Interviewer: The starting design is a 67-residue minibinder against a nuclear transport factor 2 family protein from Micrococcaceae.

The target is: MATAGGAATVHKAGHASPAAEEEVRRAEERRFAALVNEDIDTFDELCDDRFIYTHSTGHRDSKSSFSAACRSGLIRYHRIEATAEQIVLAGDCAVVTGSMEAELSVSGAPRTVRNLSTSVWVREAGAWKLLASQLTAAQA

The binder is: SENPHVIMHFEIKRVMREMGGAVHAPDAFRRARRAILAFARDKGISGYFDEEELDEVLRYRVAEARR

Predicted starting complex, target first:
């Protein structure tokens, strides 16, 4: 290091402001509750217009296609148990990793999924918006 | 809707509804599957679907309709 030009900085990732972390945890809770309650207007409001959802099956939805899937009844969430195990704040970006177990119906057929999750939130104009959600089968 | 999965969801519902009593025939699953895959091909949306996942949905819906 010795050099004044030491540009490398080691940060304690995830040691962000408690207030920001709590806001993100609350946003996570709100988005899952919105899905289970079929309150898709609230879910859409929480999402950035660029939102991308990657399902554990490899299928990918945009904000509009995911919204249409929920509103049409193609996807119906009956129960979601989710845990935010780690939240990493990097400026106006928050990355949440954790787990998600859900009971849902896909085109009327019931499914249970157990996934590892990574979601990305961005703060825009004072509000956290969900930018990405990636799910991976936990038992794979 | 322009979502291929939503389009297919409604077609599956239509096929099941149109089947009526034919749902009880031994070939009901095969006929529904043929119709759905042909529809996907005709609409140019086949690439969005895993056939095993579609089969799972169709088997469930045929079983449900037979109850």

How does it sit?

Designer: All structures and binding outcomes here are computed, and none has been measured. The binder's Asn3 hydrogen-bonds to the backbone of target Ser65. From binder helix 1, His5 hydrogen-bonds to target His59, Val6 rests against target Ala68, Ala69 and Ser72, Phe10 also meets Ser72, and His9 reaches target Gly73, Leu74 and Ser107. From helix 3, Glu56, Val57, Tyr60 and Arg61 line the target's stretch from Ser107 to Arg111. Each design is compared with its parent, the best one so far.

Interviewer: Does H9L leave the target bound more firmly than the parent does?

Designer: No, far less firmly, by prediction. His9 fits against target Gly73, Leu74 and Ser107 and hydrogen-bonds to that serine. Leucine cannot make the bond, which may be why the design has no reliable placement.

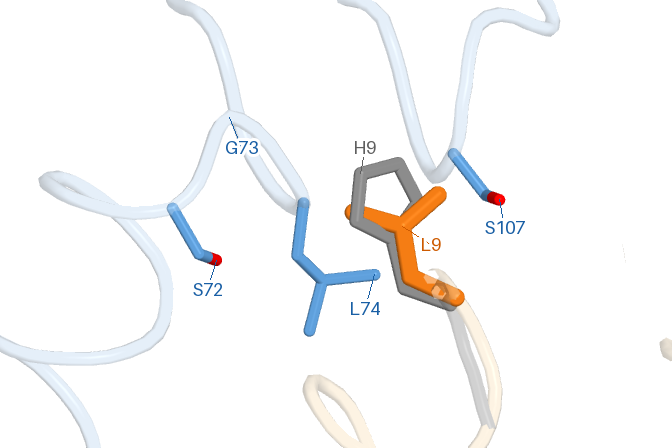
H9L laid onto the parent's pose, with the old side chain gray, the new one orange, and target Ser72, Gly73, Leu74 and Ser107 blue. In every panel, a dashed line is a polar contact in that particular model; the description keeps to bonds found in a majority of the models.

Interviewer: What happens to affinity with V6A?

Designer: Predicted affinity falls sharply, and the binder's position becomes uncertain. Alanine is probably too small to cover target Ala68, Ala69 and Ser72 as valine does.

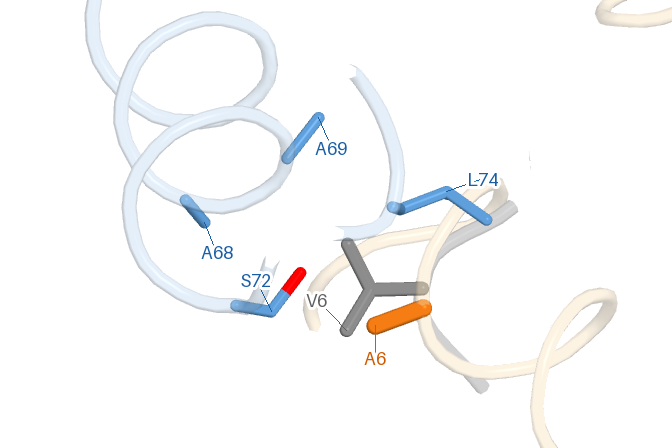
V6A beside target Ala68, Ala69, Ser72 and Leu74.

Interviewer: Give me a call on R31Q with E56Y: keep, cut, or indifferent?

Designer: Keep; predicted binding improves, and this becomes the parent. Glu56 has a salt bridge to target Arg111, whereas Tyr56 lies against target Ala109 and Arg111 and hydrogen-bonds to the backbone of Pro110. Binder Arg61 also gains contact with target Gly108. Position 31, in helix 2, has no stable contact either way, but the two mutations aren't tested separately.

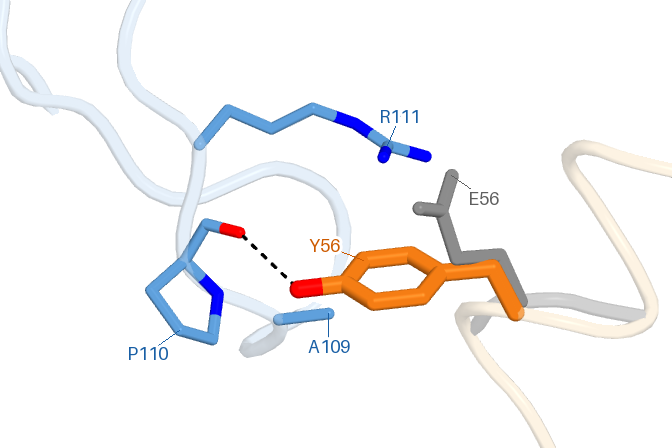
E56Y beside target Ala109, Pro110 and Arg111.

Interviewer: I'm curious whether F10L, E53Q and Y60T together hold the target more firmly.

Designer: No, less firmly in the prediction. Leu10 loses phenylalanine's contact with target Ser72. In helix 3, the parent's Glu53 has a salt bridge to target Arg111, which glutamine reduces to a hydrogen bond. Thr60 keeps target Ala109 but gives up Gly108 and Pro110, and binder Arg61 loses Gly108 too. Any of these losses could contribute.

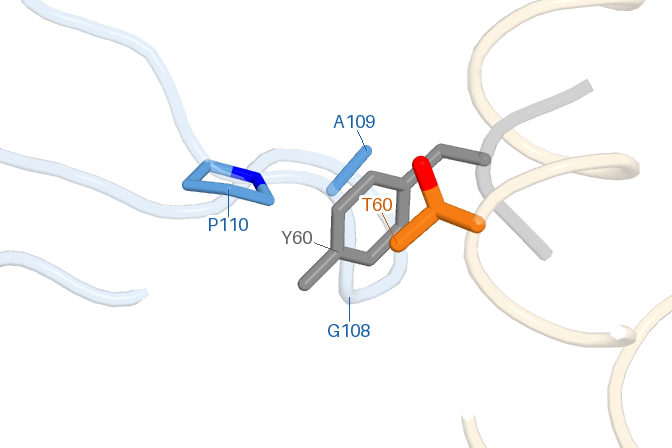
Y60T beside target Gly108, Ala109 and Pro110.

Interviewer: How does affinity respond to F10I, I12L and Y56L?

Designer: It is predicted to drop steeply, with no dependable pose. The aromatic rings facing target Ser72, Ala109 and Arg111 are gone, and Leu56 has no hydroxyl to offer the backbone of target Pro110. Binder Ile12 only grazes target Ser107, though its replacement may matter too.

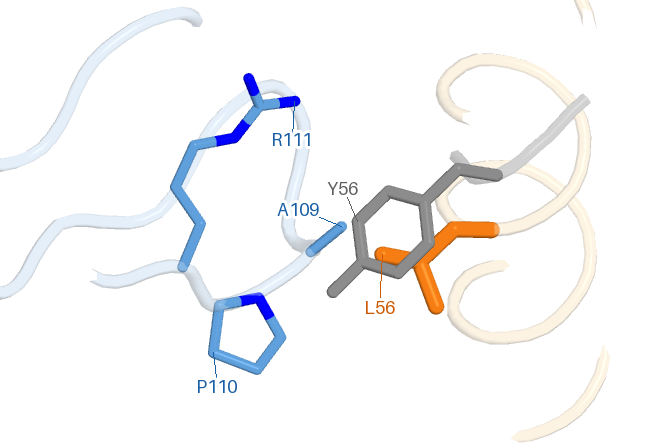
Y56L beside target Ala109, Pro110 and Arg111.

Interviewer: What's your call on I36L?

Designer: Cut; modelled binding is much worse, and no clear docking emerges. Ile36 sits in helix 2 without a lasting target contact, so the interface doesn't explain this. Its shape may matter to the binder's own fold.

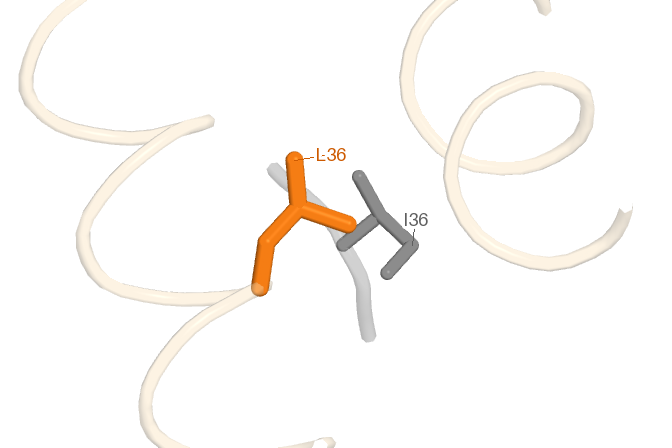
I36L, with no target residue close enough to draw.

Interviewer: Do I12T, Y56W and R61I give a firmer hold than the parent's?

Designer: No, a far weaker one is predicted, with an uncertain pose. Isoleucine cannot reproduce Arg61's hydrogen bond to the backbone of target Ser107, and tryptophan may not fit where Tyr56 meets target Pro110. Thr12 also makes a hydrophobic position more polar. Their effects can't be separated.

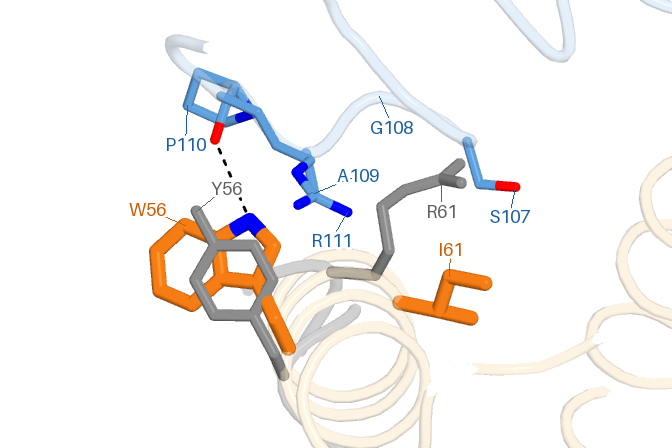
Y56W and R61I beside target Ser107 through Arg111.

Interviewer: What happens to affinity when F10M, E53D and Y56S are introduced?

Designer: Computed affinity falls a long way, leaving no trustworthy complex. Serine lacks Tyr56's reach across target Ala109 to Arg111, aspartate may be too short for Glu53's salt bridge, and flexible methionine replaces the ring against target Ser72.

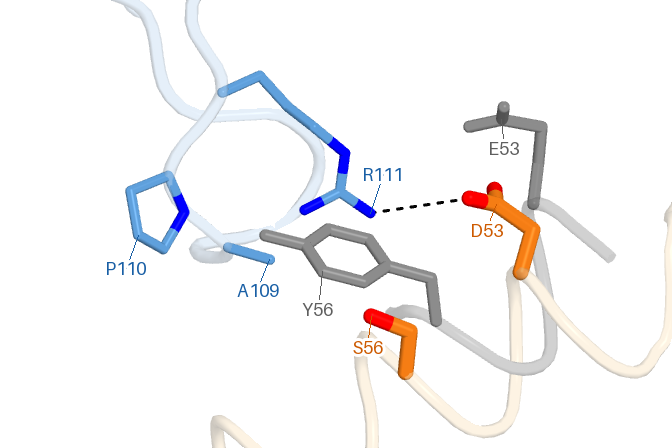
Y56S and E53D beside target Ala109, Pro110 and Arg111.

Interviewer: Keep, cut, or indifferent on E53P?

Designer: Cut; expected binding worsens greatly, and the binder finds no convincing position. Proline removes the charge that pairs with target Arg111. It also constrains the backbone, so it may distort helix 3.

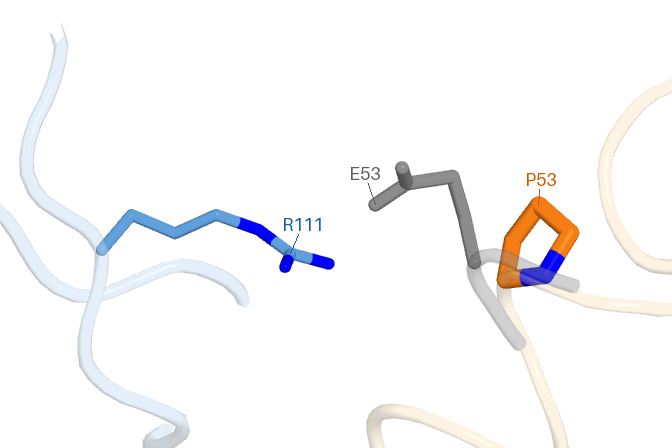
E53P laid onto the parent's pose, beside target Arg111.

Interviewer: Is the target bound more firmly with Y60W?

Designer: No, much less firmly, the prediction says. Tyr60 lies across target Gly108, Ala109 and Pro110, where small side chains let a ring approach the backbone. Tryptophan may be too bulky there, though its pose is too uncertain to tell.

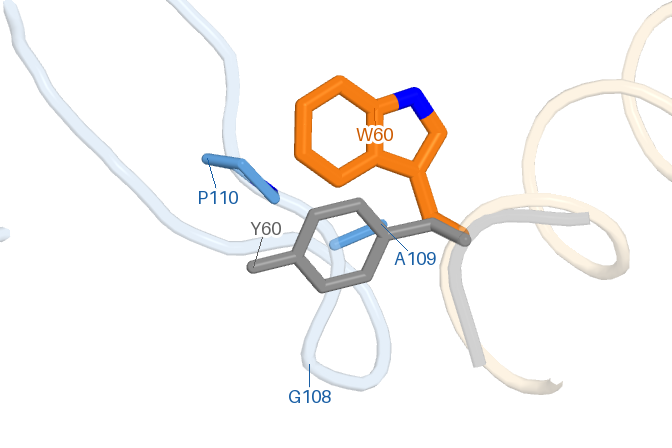
Y60W laid onto the parent's pose, beside target Gly108, Ala109 and Pro110.

Interviewer: What do H5M, Y48L and E53F do to affinity?

Designer: Predicted affinity rises, and all three carry forward. Met5 gives up histidine's hydrogen bond to target His59 and only brushes His59 and Leu74. Phe53 trades the salt bridge for contact with target Val106, while binder loop position 48 makes no steady contact before or after. Binder Val57 shifts from target Ala109 to Ser107, and binder Tyr60 and Arg61 lose target Gly108. New hydrophobic contact plausibly outweighs those losses, but no single mutation can take the credit.

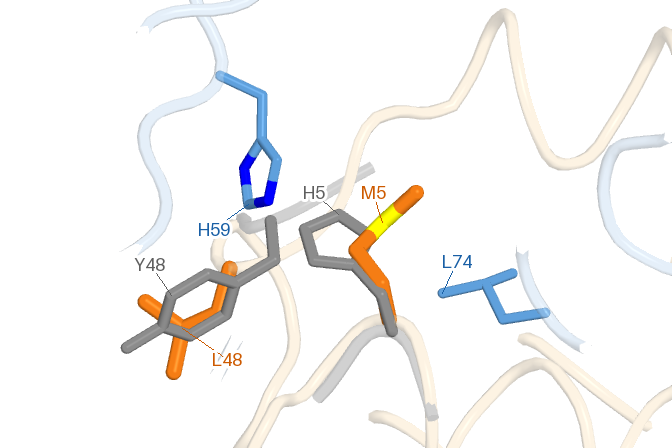
H5M and Y48L, shown with target His59 and Leu74.

Interviewer: Give me a call on F53Y with R61G.

Designer: Cut; binding is predicted to be far worse, with no settled pose. Tyrosine brings a hydroxyl toward the target's nonpolar Val106. Glycine removes the side chain that bonds to the backbone of target Ser107 and may loosen helix 3. Either could be responsible.

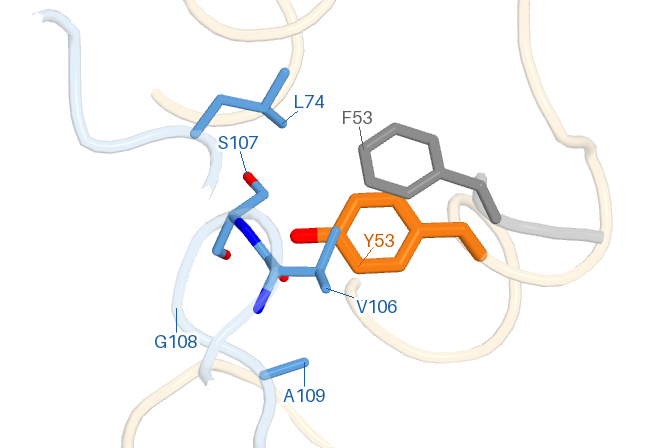
F53Y laid onto the parent's pose, beside target Leu74 and Val106 through Ala109.

Interviewer: I'm curious whether N3T holds the target more firmly.

Designer: Yes, more firmly as modelled, so it becomes the parent. Thr3 still touches target Ser65 but lacks asparagine's hydrogen bond to its backbone. The contacts don't explain the gain; perhaps threonine better suits the loop leading into helix 1.

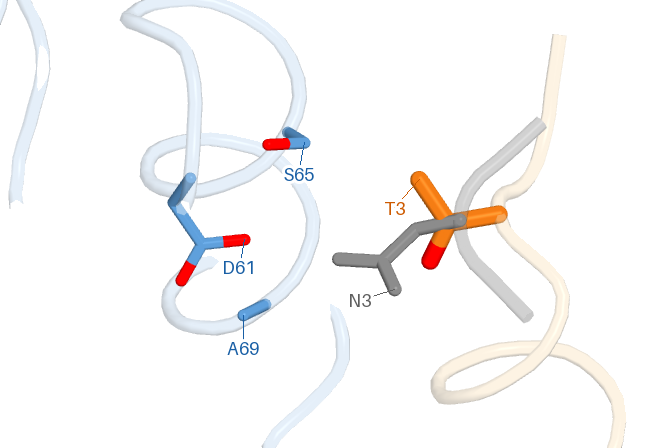
N3T beside target Asp61, Ser65 and Ala69.

Interviewer: Where does affinity go with M5V?

Designer: Sharply down in the prediction, and the docking becomes unreliable. Met5 touches target Leu74 only lightly. Shorter, beta-branched valine may miss it and may also suit helix 1 less well.

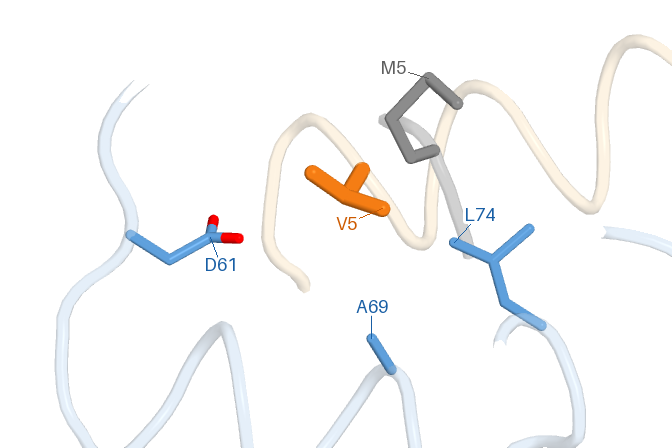
M5V beside target Asp61, Ala69 and Leu74.

Interviewer: Would you keep or cut V6Q, or is it indifferent?

Designer: Cut; computed binding worsens severely, without a credible pose. Val6 sits against target Ala68 and Ser72, and glutamine is longer and polar. Together with the alanine result, this suggests a site suited to a nonpolar group of about valine's size.

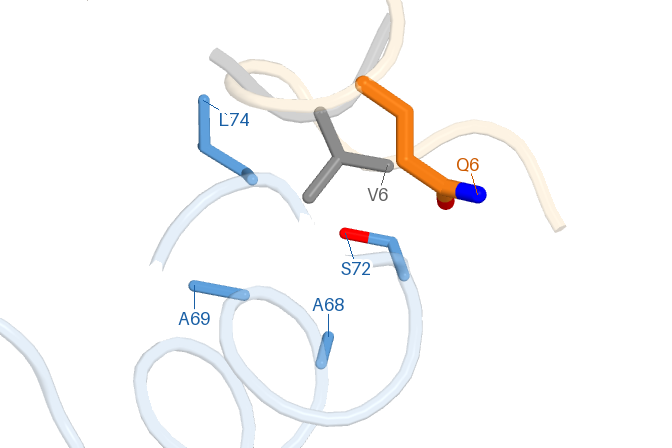
V6Q beside target Ala68, Ala69, Ser72 and Leu74.

Interviewer: Do F10L, V57W and R61L leave the target more firmly bound?

Designer: No, far less firmly by prediction, and the arrangement is unresolved. Tryptophan may crowd target Ser107 where Val57 rests, Leu61 cannot replace arginine's bond to that serine's backbone, and Leu10 removes the ring against target Ser72.

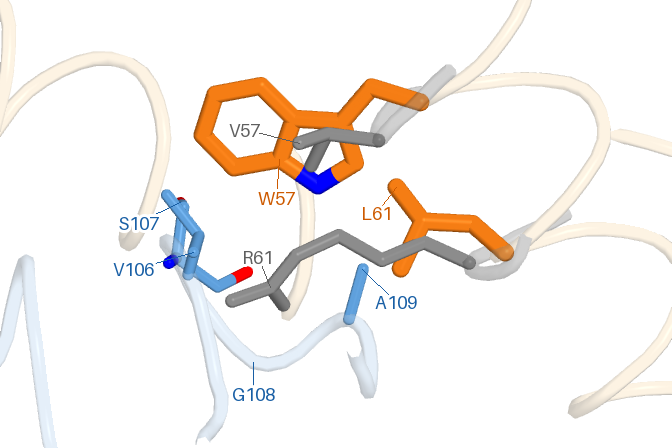
V57W and R61L laid onto the parent's pose, beside target Val106 through Ala109.

Interviewer: What happens to affinity with R67K?

Designer: Modelled affinity rises, and Lys67 joins the parent. Neither residue at the binder's tail makes a stable target contact. Binder Tyr60 regains target Gly108, but how this mutation would cause that is unclear.

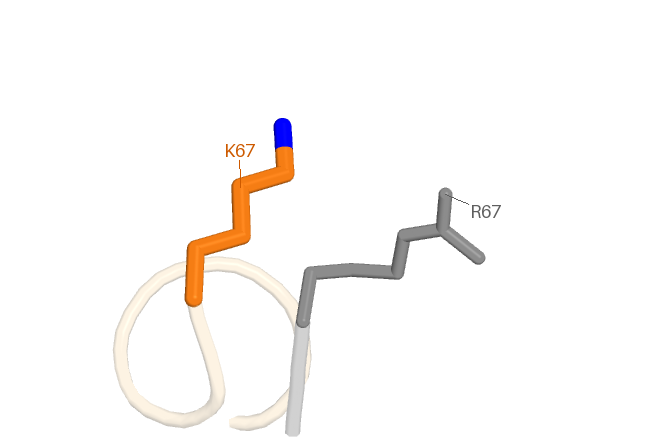
R67K, with no target residue near enough to draw.

Interviewer: And your call on I12N?

Designer: Cut; predicted binding is much poorer, with no well-defined complex. Ile12 only skims target Ser107, which hardly explains so large a loss. Polar asparagine may instead disturb how helix 1 packs within the binder.

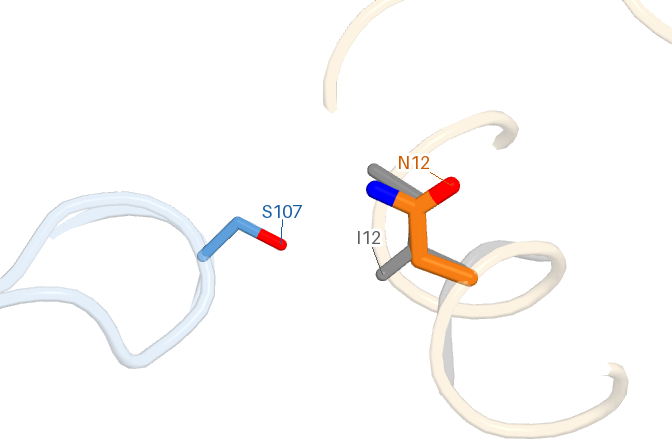
I12N laid onto the parent's pose, beside target Ser107.

Interviewer: Does V57I bind the target more firmly than the parent?

Designer: No, about as firmly in the prediction, so the parent keeps valine. Val57 touches target Ala109 in this parent, and isoleucine reaches Ser107 as well. The extra carbon seems to fit without adding much.

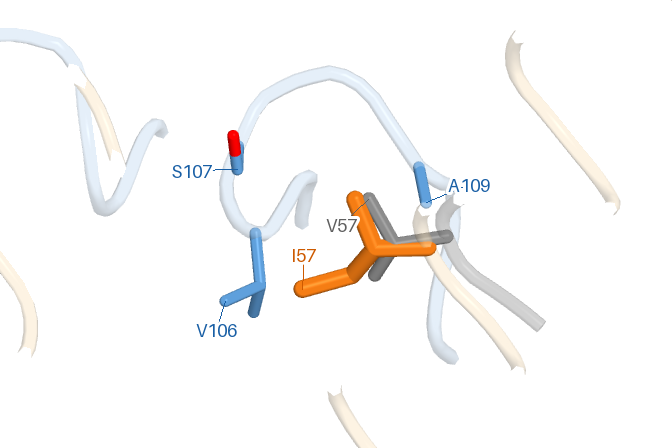
V57I beside target Val106, Ser107 and Ala109.

Interviewer: Which design comes out best overall?

Designer: The one carrying N3T, H5M, R31Q, Y48L, E53F, E56Y and R67K. It is predicted to bind far better than the starting design, with a confidently modelled interface.

Its sequence is: SETPMVIMHFEIKRVMREMGGAVHAPDAFRQARRAILAFARDKGISGLFDEEFLDYVLRYRVAEARK

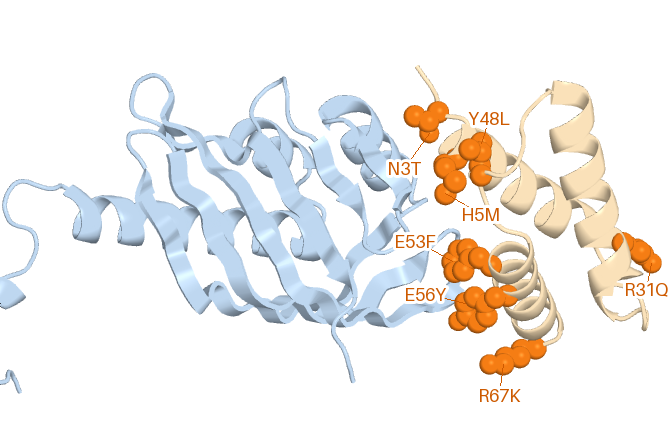
The whole final complex, with the target pale blue, the binder pale orange, and side chains that differ from the start as orange spheres.

Interviewer: So what does this target want from a binder?

Designer: The predictions favor two helices bringing mostly nonpolar contact and well-placed hydrogen bonds. On helix 1, His9 links the target's two contact regions by bonding to Ser107 and the backbone of Ser72. Compact Val6 and aromatic Phe10 flank target Ser72, long Met5 reaches target Leu74, and Thr3 in the preceding loop meets target Ser65.

On helix 3, they favor rings: Phe53 against target Val106, Tyr56 against target Ala109 with a bond to the backbone of Pro110, and Tyr60 across target Gly108 to Pro110. Valine or isoleucine serves at binder position 57, and Arg61 bonds to the backbone of target Ser107. A salt bridge to target Arg111 appears dispensable. The preferences for Phe10, Phe53, Tyr56 and Arg61 are less certain, because they rest on combined mutations.

The predictions argue against leucine at binder position 9, alanine or glutamine at 6, valine at 5, proline at 53 and tryptophan at 60. They also favor preserving binder Ile12 and Ile36, which make little or no target contact but may support the fold that presents the interface.